The binder covers a surface made of a helix, short strands and loops rich in cysteine and glycine, where hydrophobic patches lie beside acidic side chains. This surface belongs to a cysteine-rich CPCC domain-containing protein from Streptomyces, and the binder is an antibody Fv. All structures and outcomes here are computed predictions, not laboratory measurements.

Target sequence: MENSTETACRICGYDDSDALFDEYGVPQYVICPCCGNESGLGDDSVSQVRELRGLWVATGAPWAEPGMRPDDWDVLRQLTAVPPQWR

Starting design: VH: QVQLQESGPGLVKPSETLSLTCTVSGGFSSLAYWSWIRQPPGKGLEWIGYIFPSGSTNYNPSLKSRVTISVDTAKNQFSLNLNSVTAADTAVYYCARDNKPGFLSSNHGFIIDVWGQGTPVTVSS VL: DIVMTQSPLSLPVTPGEPASMSCRSSQSLLYNNIVNLLDWYLQKPGQSPQLLIYLAKLRASGVSDRFSGSGSGTNFTLKISRVEAEDVGVYYCMQSVETPLTFGPGTKVDIK

The predicted pose of the binder on its target:
Amino acid sequence: MENSTETACRICGYDDSDALFDEYGVPQYVICPCCGNESGLGDDSVSQVRELRGLWVATGAPWAEPGMRPDDWDVLRQLTAVPPQWR
Amino acid sequence: QVQLQESGPGLVKPSETLSLTCTVSGGFSSLAYWSWIRQPPGKGLEWIGYIFPSGSTNYNPSLKSRVTISVDTAKNQFSLNLNSVTAADTAVYYCARDNKPGFLSSNHGFIIDVWGQGTPVTVSS
Amino acid sequence: DIVMTQSPLSLPVTPGEPASMSCRSSQSLLYNNIVNLLDWYLQKPGQSPQLLIYLAKLRASGVSDRFSGSGSGTNFTLKISRVEAEDVGVYYCMQSVETPLTFGPGTKVDIK
Repeated sequence: MENSTETACRICGYDDSDALFDEYGVPQYVICPCCGNESGLGDDSVSQVRELRGLWVATGAPWAEPGMRPDDWDVLRQLTAVPPQWR
Repeated sequence: QVQLQESGPGLVKPSETLSLTCTVSGGFSSLAYWSWIRQPPGKGLEWIGYIFPSGSTNYNPSLKSRVTISVDTAKNQFSLNLNSVTAADTAVYYCARDNKPGFLSSNHGFIIDVWGQGTPVTVSS
Repeated sequence: DIVMTQSPLSLPVTPGEPASMSCRSSQSLLYNNIVNLLDWYLQKPGQSPQLLIYLAKLRASGVSDRFSGSGSGTNFTLKISRVEAEDVGVYYCMQSVETPLTFGPGTKVDIK
């Protein structure tokens, strides 16, 4: 049973403090504005998370909401924010 | 947790307008697409169309002349109007949420990840 | 419109045994040479459809690993490694390469 709320995207590490999984591990079905991943769609296994991340990076790491991308954004720096258990 | 609930009349007379509303709880994301799908009795699924919260719509060409999908973001609702109905429009109508992976373009890759319970509509005199 | 076909239309199964069904499309569903825009849905008796597999091979959250999807281009397969009674229902494939989004006619899975 998960003991803390998750706010970091399992795919890209984007974190705006919105709950993606609650304190019981229940997905909130939130769409990440960075990579477009929906919490609870297919991100409950490390192998699928890695495949989804690979698809995102291979297509140029486009933002789902481009207006939210910082001017100095860098995908390699973004990936350092991915929670260790989902790398 | 996102949930969708259809509401509207279950019986509509021929030539009239079918009007349904979908109420969304648990988050009305501005990044999601909101769609209607129908299923005639004993038959398969037919996509009717979707609306993006900015107001952009896309409709099945087979229904485009008769269908309007609209959204009310203040009420977390989106709606279906289908004009000039006939017996052929008798079906279970589902509202649904579509996710589109961020690595796909705006016109491709719709995944219907949340479905409403469905509401049966009969078109009869 | 992209036409989706499925075979078999009726699939009697025995609990504990494997099952397999196929889906074909009139056009390639391979997008950008990296991903197939083909999803599988299960409609259990009396229920709305639920997502099982997306992008041809990824399982939706909570879907048993008994389900696996494969295929590319115009030919796709859904497999159940060990059928359970709860797997009864109609399995639909759907393409999202272009609108209108189109479903196959369904494979009805029933216990023998």

Numbering runs sequentially along each chain, without an antibody numbering scheme. At the start, the heavy chain reaches the target mainly through CDR-H1 and CDR-H3, and the light chain through CDR-L2 and nearby framework. Each design is built from and compared with the incumbent, the best design so far.

Heavy-chain Pro101, in CDR-H3, only grazes target Gly36. What does an aromatic ring do here, in p.Pro101Phe?

Result: The predicted effect is neutral, and the starting design remains the incumbent. The ring rests against target Gly36, Asn37 and Leu52, but heavy-chain Ile111 loses target Leu41 and other contacts shift. Gains and losses may cancel.

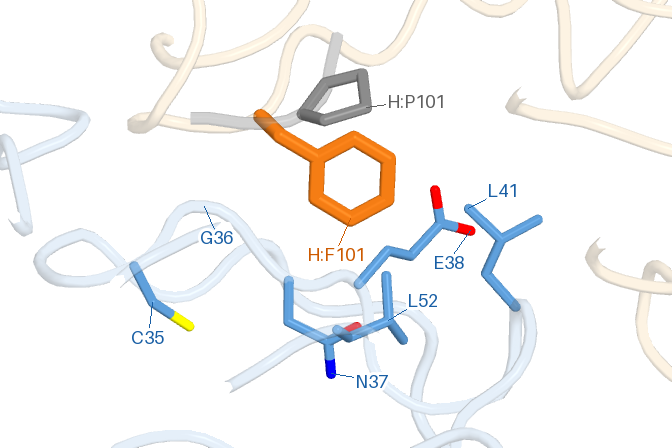
Heavy-chain p.Pro101Phe near target Gly36, Asn37 and Leu52, with the old side chain gray, the new one orange and the target's residues blue. Each close-up shows one of several predicted models, with close polar atoms joined by dashes; a bond that most other predictions lack is treated as absent in the text.

Heavy-chain Ala32 brushes target Ile31, light-chain Asn32 has no lasting contact, and light-chain framework Tyr54 lies against target Leu41 and Gly42. What follows from heavy-chain p.Ala32Lys with light-chain p.Asn32Pro/p.Tyr54Gly?

Result: This design is predicted to bind much more weakly, and no reliable binding arrangement emerges. Removing the tyrosine ring could uncover target Leu41, although the new lysine or proline could also be responsible.

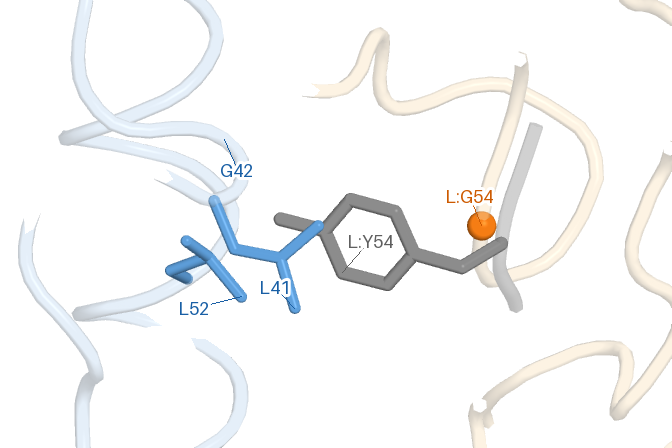
Light-chain p.Tyr54Gly with target Leu41, Gly42 and Leu52.

In the heavy chain, Ser29 skims target Ile31, Asn99 touches Ile31 and hydrogen-bonds to target Glu38, and Ile111 contacts target Leu41. How does p.Ser29Ile/p.Asn99Thr/p.Ile111Gly fare?

Result: The predicted effect is strongly negative, leaving the Fv's placement uncertain. Glycine removes a hydrophobic side chain and may loosen CDR-H3, but its share cannot be separated from the other edits.

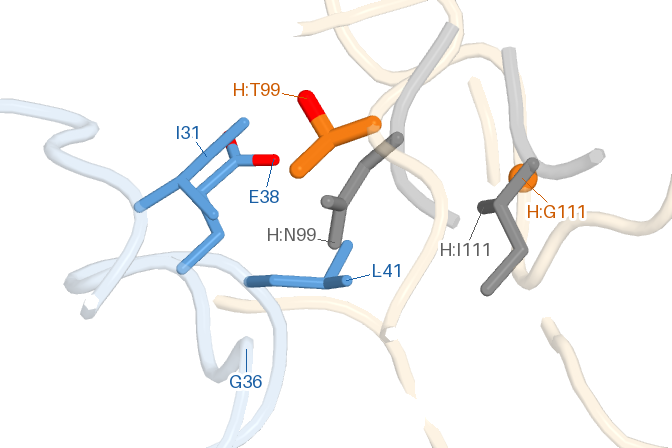
Heavy-chain p.Asn99Thr/p.Ile111Gly overlaid on the incumbent's pose, with target Ile31, Glu38 and Leu41.

Heavy-chain Leu31, in CDR-H1, nestles against target Ile31, Pro33 and Glu65. What happens with a small polar residue, in p.Leu31Ser?

Result: The edit is predicted to be deleterious, and the complex can no longer be modelled with confidence. Serine is probably too short and polar to cover the target's isoleucine and proline.

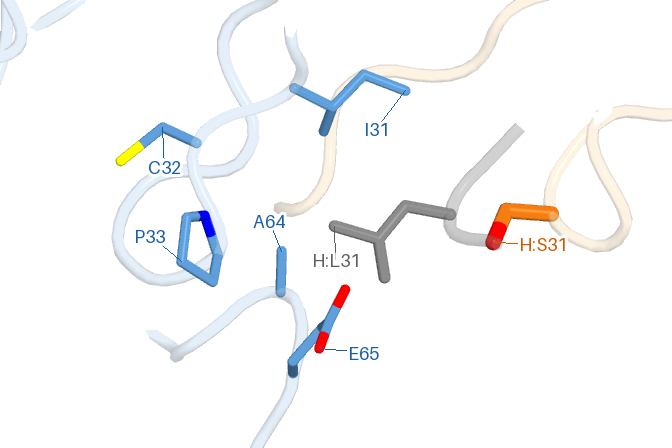
Heavy-chain p.Leu31Ser with target Ile31, Pro33 and Glu65.

Heavy-chain Arg97 forms a salt bridge with target Glu38 and a hydrogen bond to the backbone of target Tyr29. Heavy-chain Gly102 hovers by target Cys35, Gly36, Pro62 and Ala64, while heavy-chain Ser29 skims target Ile31. What comes of p.Ser29Asp/p.Arg97Ala/p.Gly102Leu?

Result: Predicted binding is far weaker, with no dependable pose. Leucine may crowd the target's loops, and the charge changes may suit an acidic surface poorly, but neither explanation is isolated.

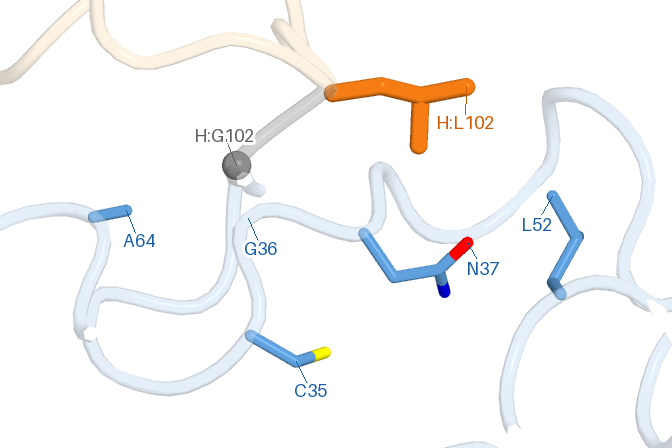
Heavy-chain p.Gly102Leu overlaid on the incumbent's pose, with target Cys35, Gly36 and Ala64.

Heavy-chain Asn99, in CDR-H3, touches target Ile31 and hydrogen-bonds to target Glu38. What if p.Asn99Leu makes it nonpolar?

Result: The edit is predicted to be neutral, so the incumbent stays. Leucine keeps the Ile31 contact and gives up Glu38. Heavy-chain Arg97 and Ile111 each lose a contact, while light-chain Ser61 engages target Gly40 and Leu41 further. The asparagine's hydrogen bond appears dispensable.

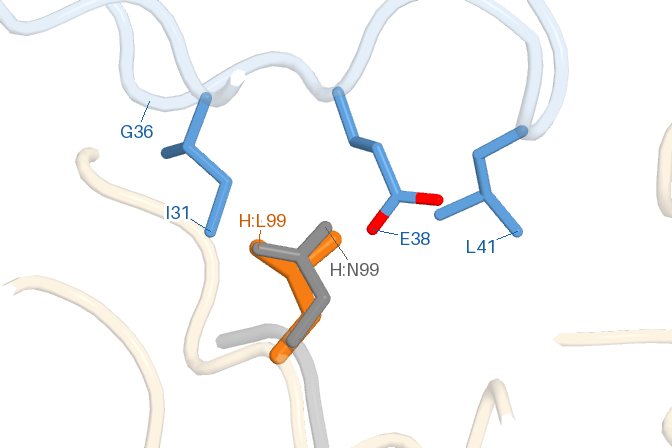
Heavy-chain p.Asn99Leu with target Ile31, Glu38 and Leu41.

Heavy-chain Arg97 reaches from the base of CDR-H3 to target Glu38 and the Tyr29 backbone. How does the shorter, mostly uncharged histidine of p.Arg97His compare?

Result: Predicted binding is about the same, and the edit is not kept. Histidine makes only faint contact with Glu38. New contacts may compensate, including a backbone hydrogen bond between heavy-chain Gly102 and target Cys35, so the salt bridge does not seem essential.

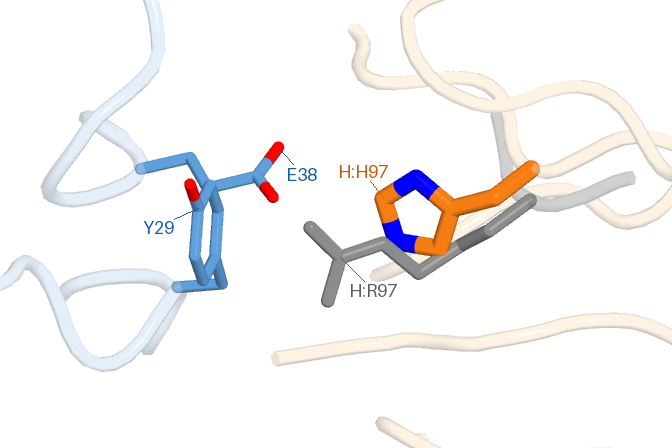
Heavy-chain p.Arg97His with target Tyr29 and Glu38.

Light-chain Leu58, in CDR-L2, sits on Gln48 and Leu52 of the target's helix. What does p.Leu58Phe change?

Result: The predicted effect is positive, and this design becomes the incumbent. Phenylalanine keeps both partners and extends to target Glu51 and Leu55. Its broad ring probably covers the hydrophobic face of the helix more completely.

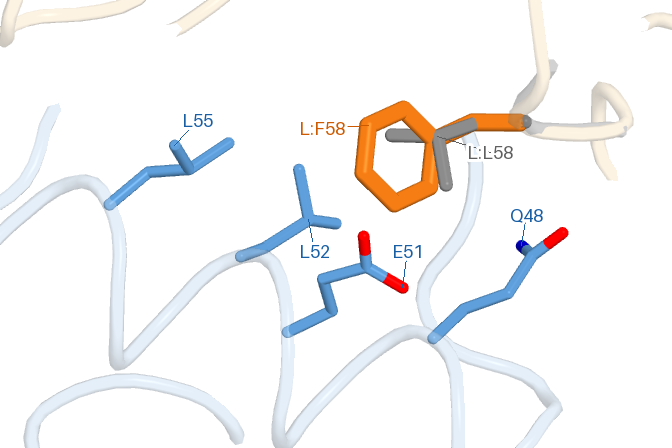
Light-chain p.Leu58Phe with target Gln48, Glu51, Leu52 and Leu55.

Heavy-chain Pro53, in CDR-H2, makes no sustained contact with the target. Does p.Pro53Val matter?

Result: The predicted effect is neutral, and proline stays. Valine also remains clear of the target, which likely explains the indifference.

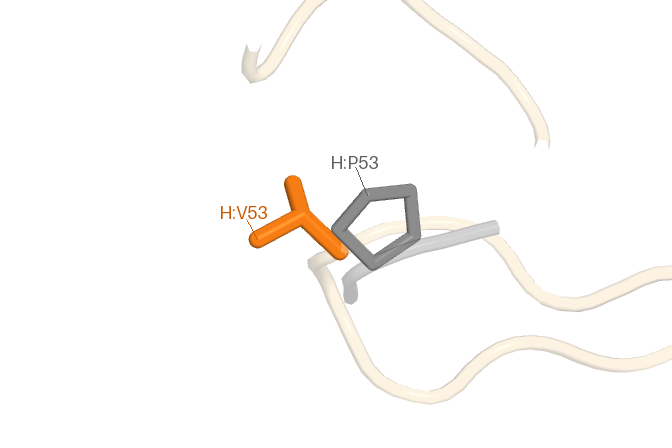
Heavy-chain p.Pro53Val, with no target residue close enough to draw.

Heavy-chain Gly102 grazes target Cys35, Gly36 and Pro62, heavy-chain Asp113 sits against the like-charged target Glu38, and light-chain Phe58 covers the helix. What is the net effect of heavy-chain p.Gly102Ser/p.Asp113Asn with light-chain p.Phe58Glu?

Result: The design is predicted to bind more weakly. Ser102 hydrogen-bonds to the backbone of target Cys35 and Pro62, and Asn113 to Glu38, both of which look favorable. However, Glu58 gives up the helix packing and puts a negative charge near target Glu51, while light-chain Ser61 loses hydrogen bonds to target Leu41 and Asp44. The glutamate is the likeliest cause, though it is not tested alone.

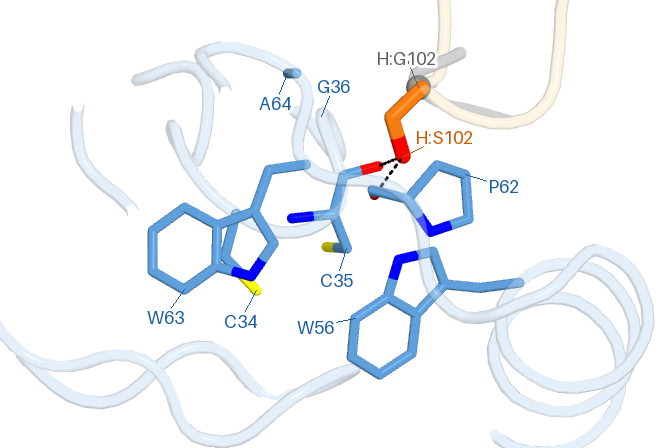
Heavy-chain p.Gly102Ser with target Cys35, Pro62 and Ala64.

Light-chain Lys57 forms a salt bridge with target Glu51, beside Phe58 on the helix, and heavy-chain Gly102 lies near target Cys35. Where does heavy-chain p.Gly102Pro with light-chain p.Lys57Tyr/p.Phe58Val lead?

Result: The combination is predicted to be strongly deleterious, and the Fv finds no convincing position. Valine offers less surface than phenylalanine, tyrosine brings bulk without charge, and proline restricts the backbone. Any of these could contribute.

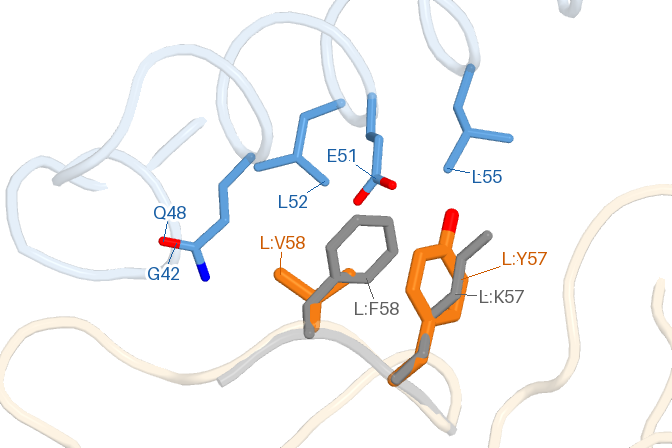
Light-chain p.Lys57Tyr/p.Phe58Val with target Gln48, Glu51, Leu52 and Leu55.

Heavy-chain Ile111, in CDR-H3, leans on target Leu41. Does the branching of the side chain matter, as in p.Ile111Leu?

Result: Predicted binding is essentially unchanged, and the incumbent stands. Leucine keeps the contact, and light-chain Ser61 adds a hydrogen bond to the backbone of target Gly40. Either hydrophobic shape seems to serve.

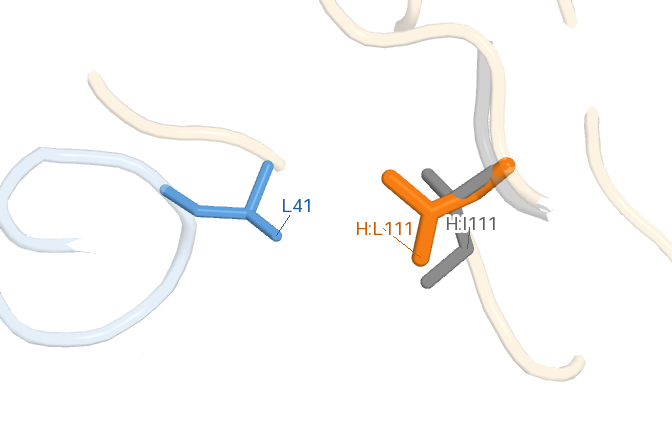
Heavy-chain p.Ile111Leu with target Leu41.

In the incumbent, heavy-chain Leu31 touches target Ile31 and Glu65. How does a polar residue of similar size do, in p.Leu31Asn?

Result: The predicted effect is negative, even though asparagine keeps both contacts and hydrogen-bonds to Glu65. Together with the serine design, this suggests that hydrophobic cover is worth more here than a polar bond, which must compete with water.

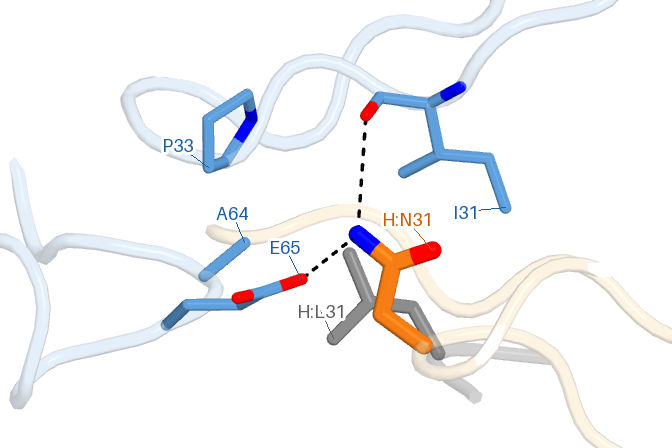
Heavy-chain p.Leu31Asn with target Ile31, Pro33 and Glu65.

Heavy-chain Gly102, in CDR-H3, has only glancing contact with target Cys35, Gly36 and Pro62. What does one methyl group do, in p.Gly102Ala?

Result: This design is predicted to bind more tightly and takes over as the incumbent. Alanine fits against target Cys35, Pro62 and Ala64, and its backbone hydrogen-bonds to that of Cys35. The methyl probably fills a small hollow and steadies the loop. Serine made similar contacts earlier, so its companion edits may have masked a benefit.

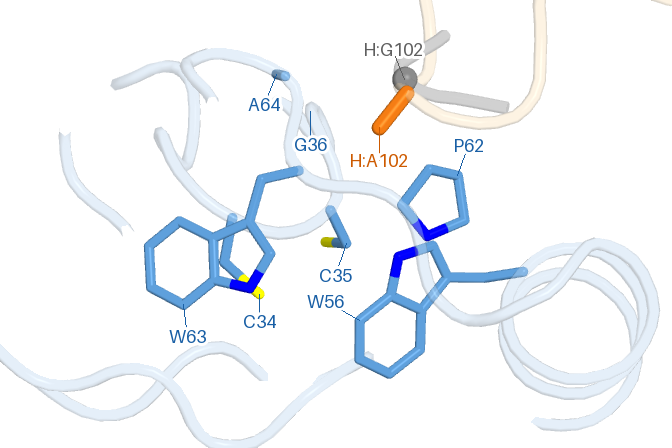
Heavy-chain p.Gly102Ala with target Cys35, Pro62 and Ala64.

Nearby, heavy-chain Lys100 just brushes target Gly36. What about another positive residue, in p.Lys100Arg?

Result: The edit is predicted to be neutral and is not carried forward. Arginine stays just as marginal to Gly36, apparently finding no partner for its charge.

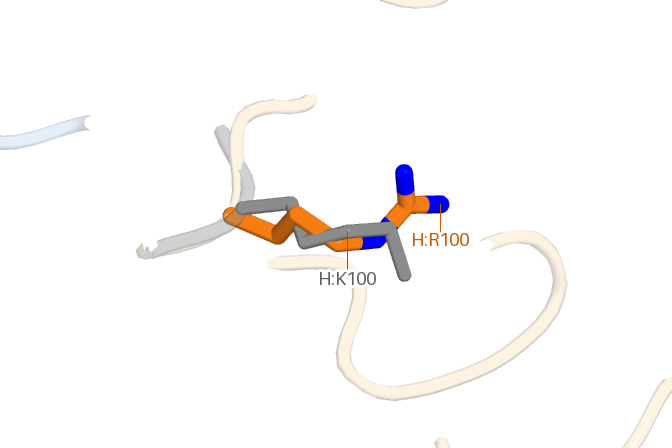
Heavy-chain p.Lys100Arg, with no target residue near enough to be shown.

Heavy-chain Ser54, in CDR-H2, stays clear of the target, heavy-chain Asp113 lies close to target Glu38, and light-chain Lys57 pairs with target Glu51. How does heavy-chain p.Ser54Asp/p.Asp113Ser with light-chain p.Lys57Ser turn out?

Result: The combination is predicted to be beneficial, and all three edits enter the incumbent. Ser113 hydrogen-bonds to Glu38, Asp54 remains out of contact, and Ser57 loses the salt bridge and only skims target Gln48. Elsewhere, heavy-chain Arg97 and Asn99 gain packing on target Ile31 and Leu41 respectively, and light-chain Ser61 bonds to the backbone of target Gly42. Relief of the repulsion at Glu38 is a plausible reason, but no single edit can be credited.

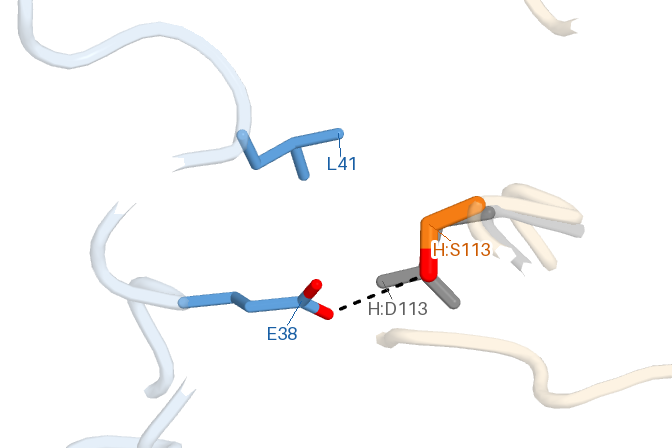
Heavy-chain p.Asp113Ser with target Glu38 and Leu41.

Heavy-chain Ala102 sits among target Cys35, Pro62 and Ala64, with a backbone hydrogen bond to Cys35. What does a larger side chain bring, in p.Ala102Phe?

Result: The design is predicted to bind more weakly. The ring touches target Cys35, Gly36, Leu52 and Trp56, but the backbone bond and the contacts with Pro62 and Ala64 disappear. Heavy-chain Phe103 also loses target Trp56. Despite new light-chain contacts with target Leu55 and Thr59, the ring seems too large for the hollow and probably displaces the loop.

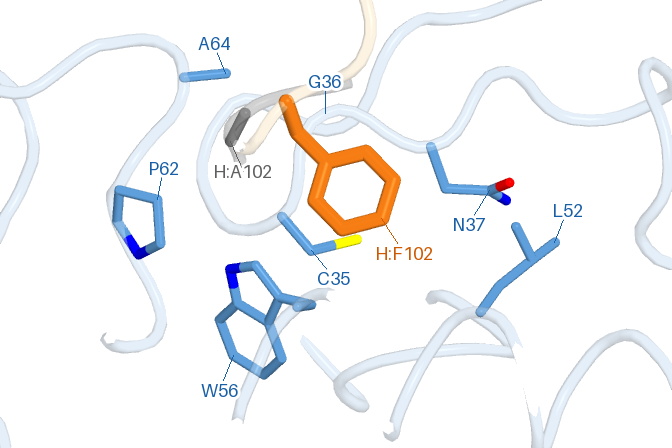
Heavy-chain p.Ala102Phe with target Cys35, Leu52, Trp56, Pro62 and Ala64.

Heavy-chain Leu31 covers target Ile31, Pro33 and Glu65, heavy-chain Arg97 engages target Tyr29, Ile31 and Glu38, and light-chain Ala60 grazes target Leu41. What follows from heavy-chain p.Leu31Thr/p.Arg97Pro with light-chain p.Ala60Thr?

Result: The predicted effect is negative. Thr60 settles against Leu41, but Thr31 retains only Glu65 and Pro97 falls out of contact. Weaker cover of target Ile31 would fit the other edits at heavy-chain position 31, although proline may also distort the base of CDR-H3.

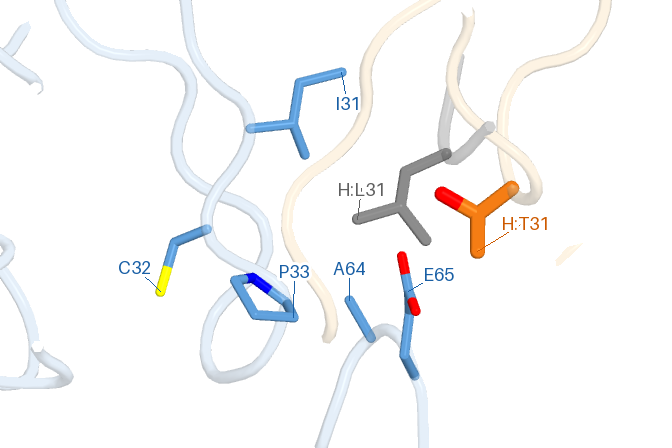
Heavy-chain p.Leu31Thr with target Ile31, Pro33 and Glu65.

The best design overall carries heavy-chain p.Ser54Asp/p.Gly102Ala/p.Asp113Ser and light-chain p.Lys57Ser/p.Leu58Phe. It is predicted to bind much more tightly than the starting design, and its interface is modelled with confidence.

Final design: VH: QVQLQESGPGLVKPSETLSLTCTVSGGFSSLAYWSWIRQPPGKGLEWIGYIFPDGSTNYNPSLKSRVTISVDTAKNQFSLNLNSVTAADTAVYYCARDNKPAFLSSNHGFIISVWGQGTPVTVSS VL: DIVMTQSPLSLPVTPGEPASMSCRSSQSLLYNNIVNLLDWYLQKPGQSPQLLIYLASFRASGVSDRFSGSGSGTNFTLKISRVEAEDVGVYYCMQSVETPLTFGPGTKVDIK

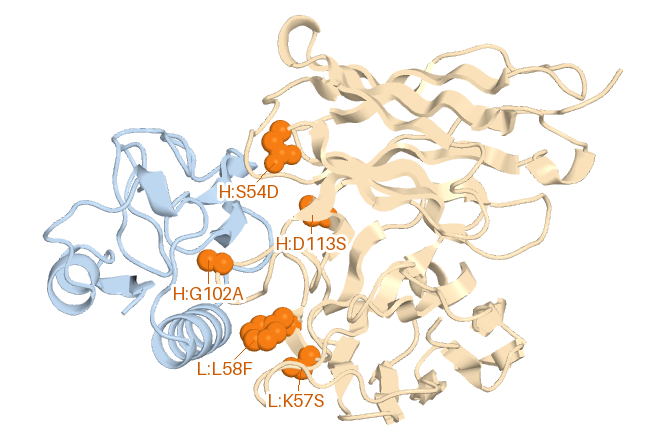
The whole final complex, with the target pale blue, the binder pale orange and the side chains that differ from the start as orange spheres.

For this target, the predictions favor hydrophobic side chains sized to their sites. The clearest preferences are phenylalanine at light-chain 58 on the helix around target Leu52 and Leu55, alanine at heavy-chain 102 among target Cys35, Pro62 and Ala64, and leucine at heavy-chain 31 over target Ile31 and Pro33. A neutral hydrogen-bond donor at heavy-chain 113 appears to suit target Glu38, though that evidence comes only from combined edits.

Other modelled contacts complete the interface without being tested singly. Heavy-chain Phe103 lies on target Leu55, Trp56 and Thr59, and light-chain Tyr54 on target Leu41 and Gly42. Light-chain Arg59 hydrogen-bonds through its backbone to target Gln48, and light-chain Ser61 bonds to the target's backbone from Gly40 to Gly42. Heavy-chain positions 97, 99, 101 and 111 each tolerate at least one substitution.

The predictions argue against polar residues at heavy-chain 31, a bulky ring at heavy-chain 102 and, less certainly, negative charges facing target Glu38 or Glu51. They favor added contacts that leave the neighboring packing and backbone hydrogen bonds intact.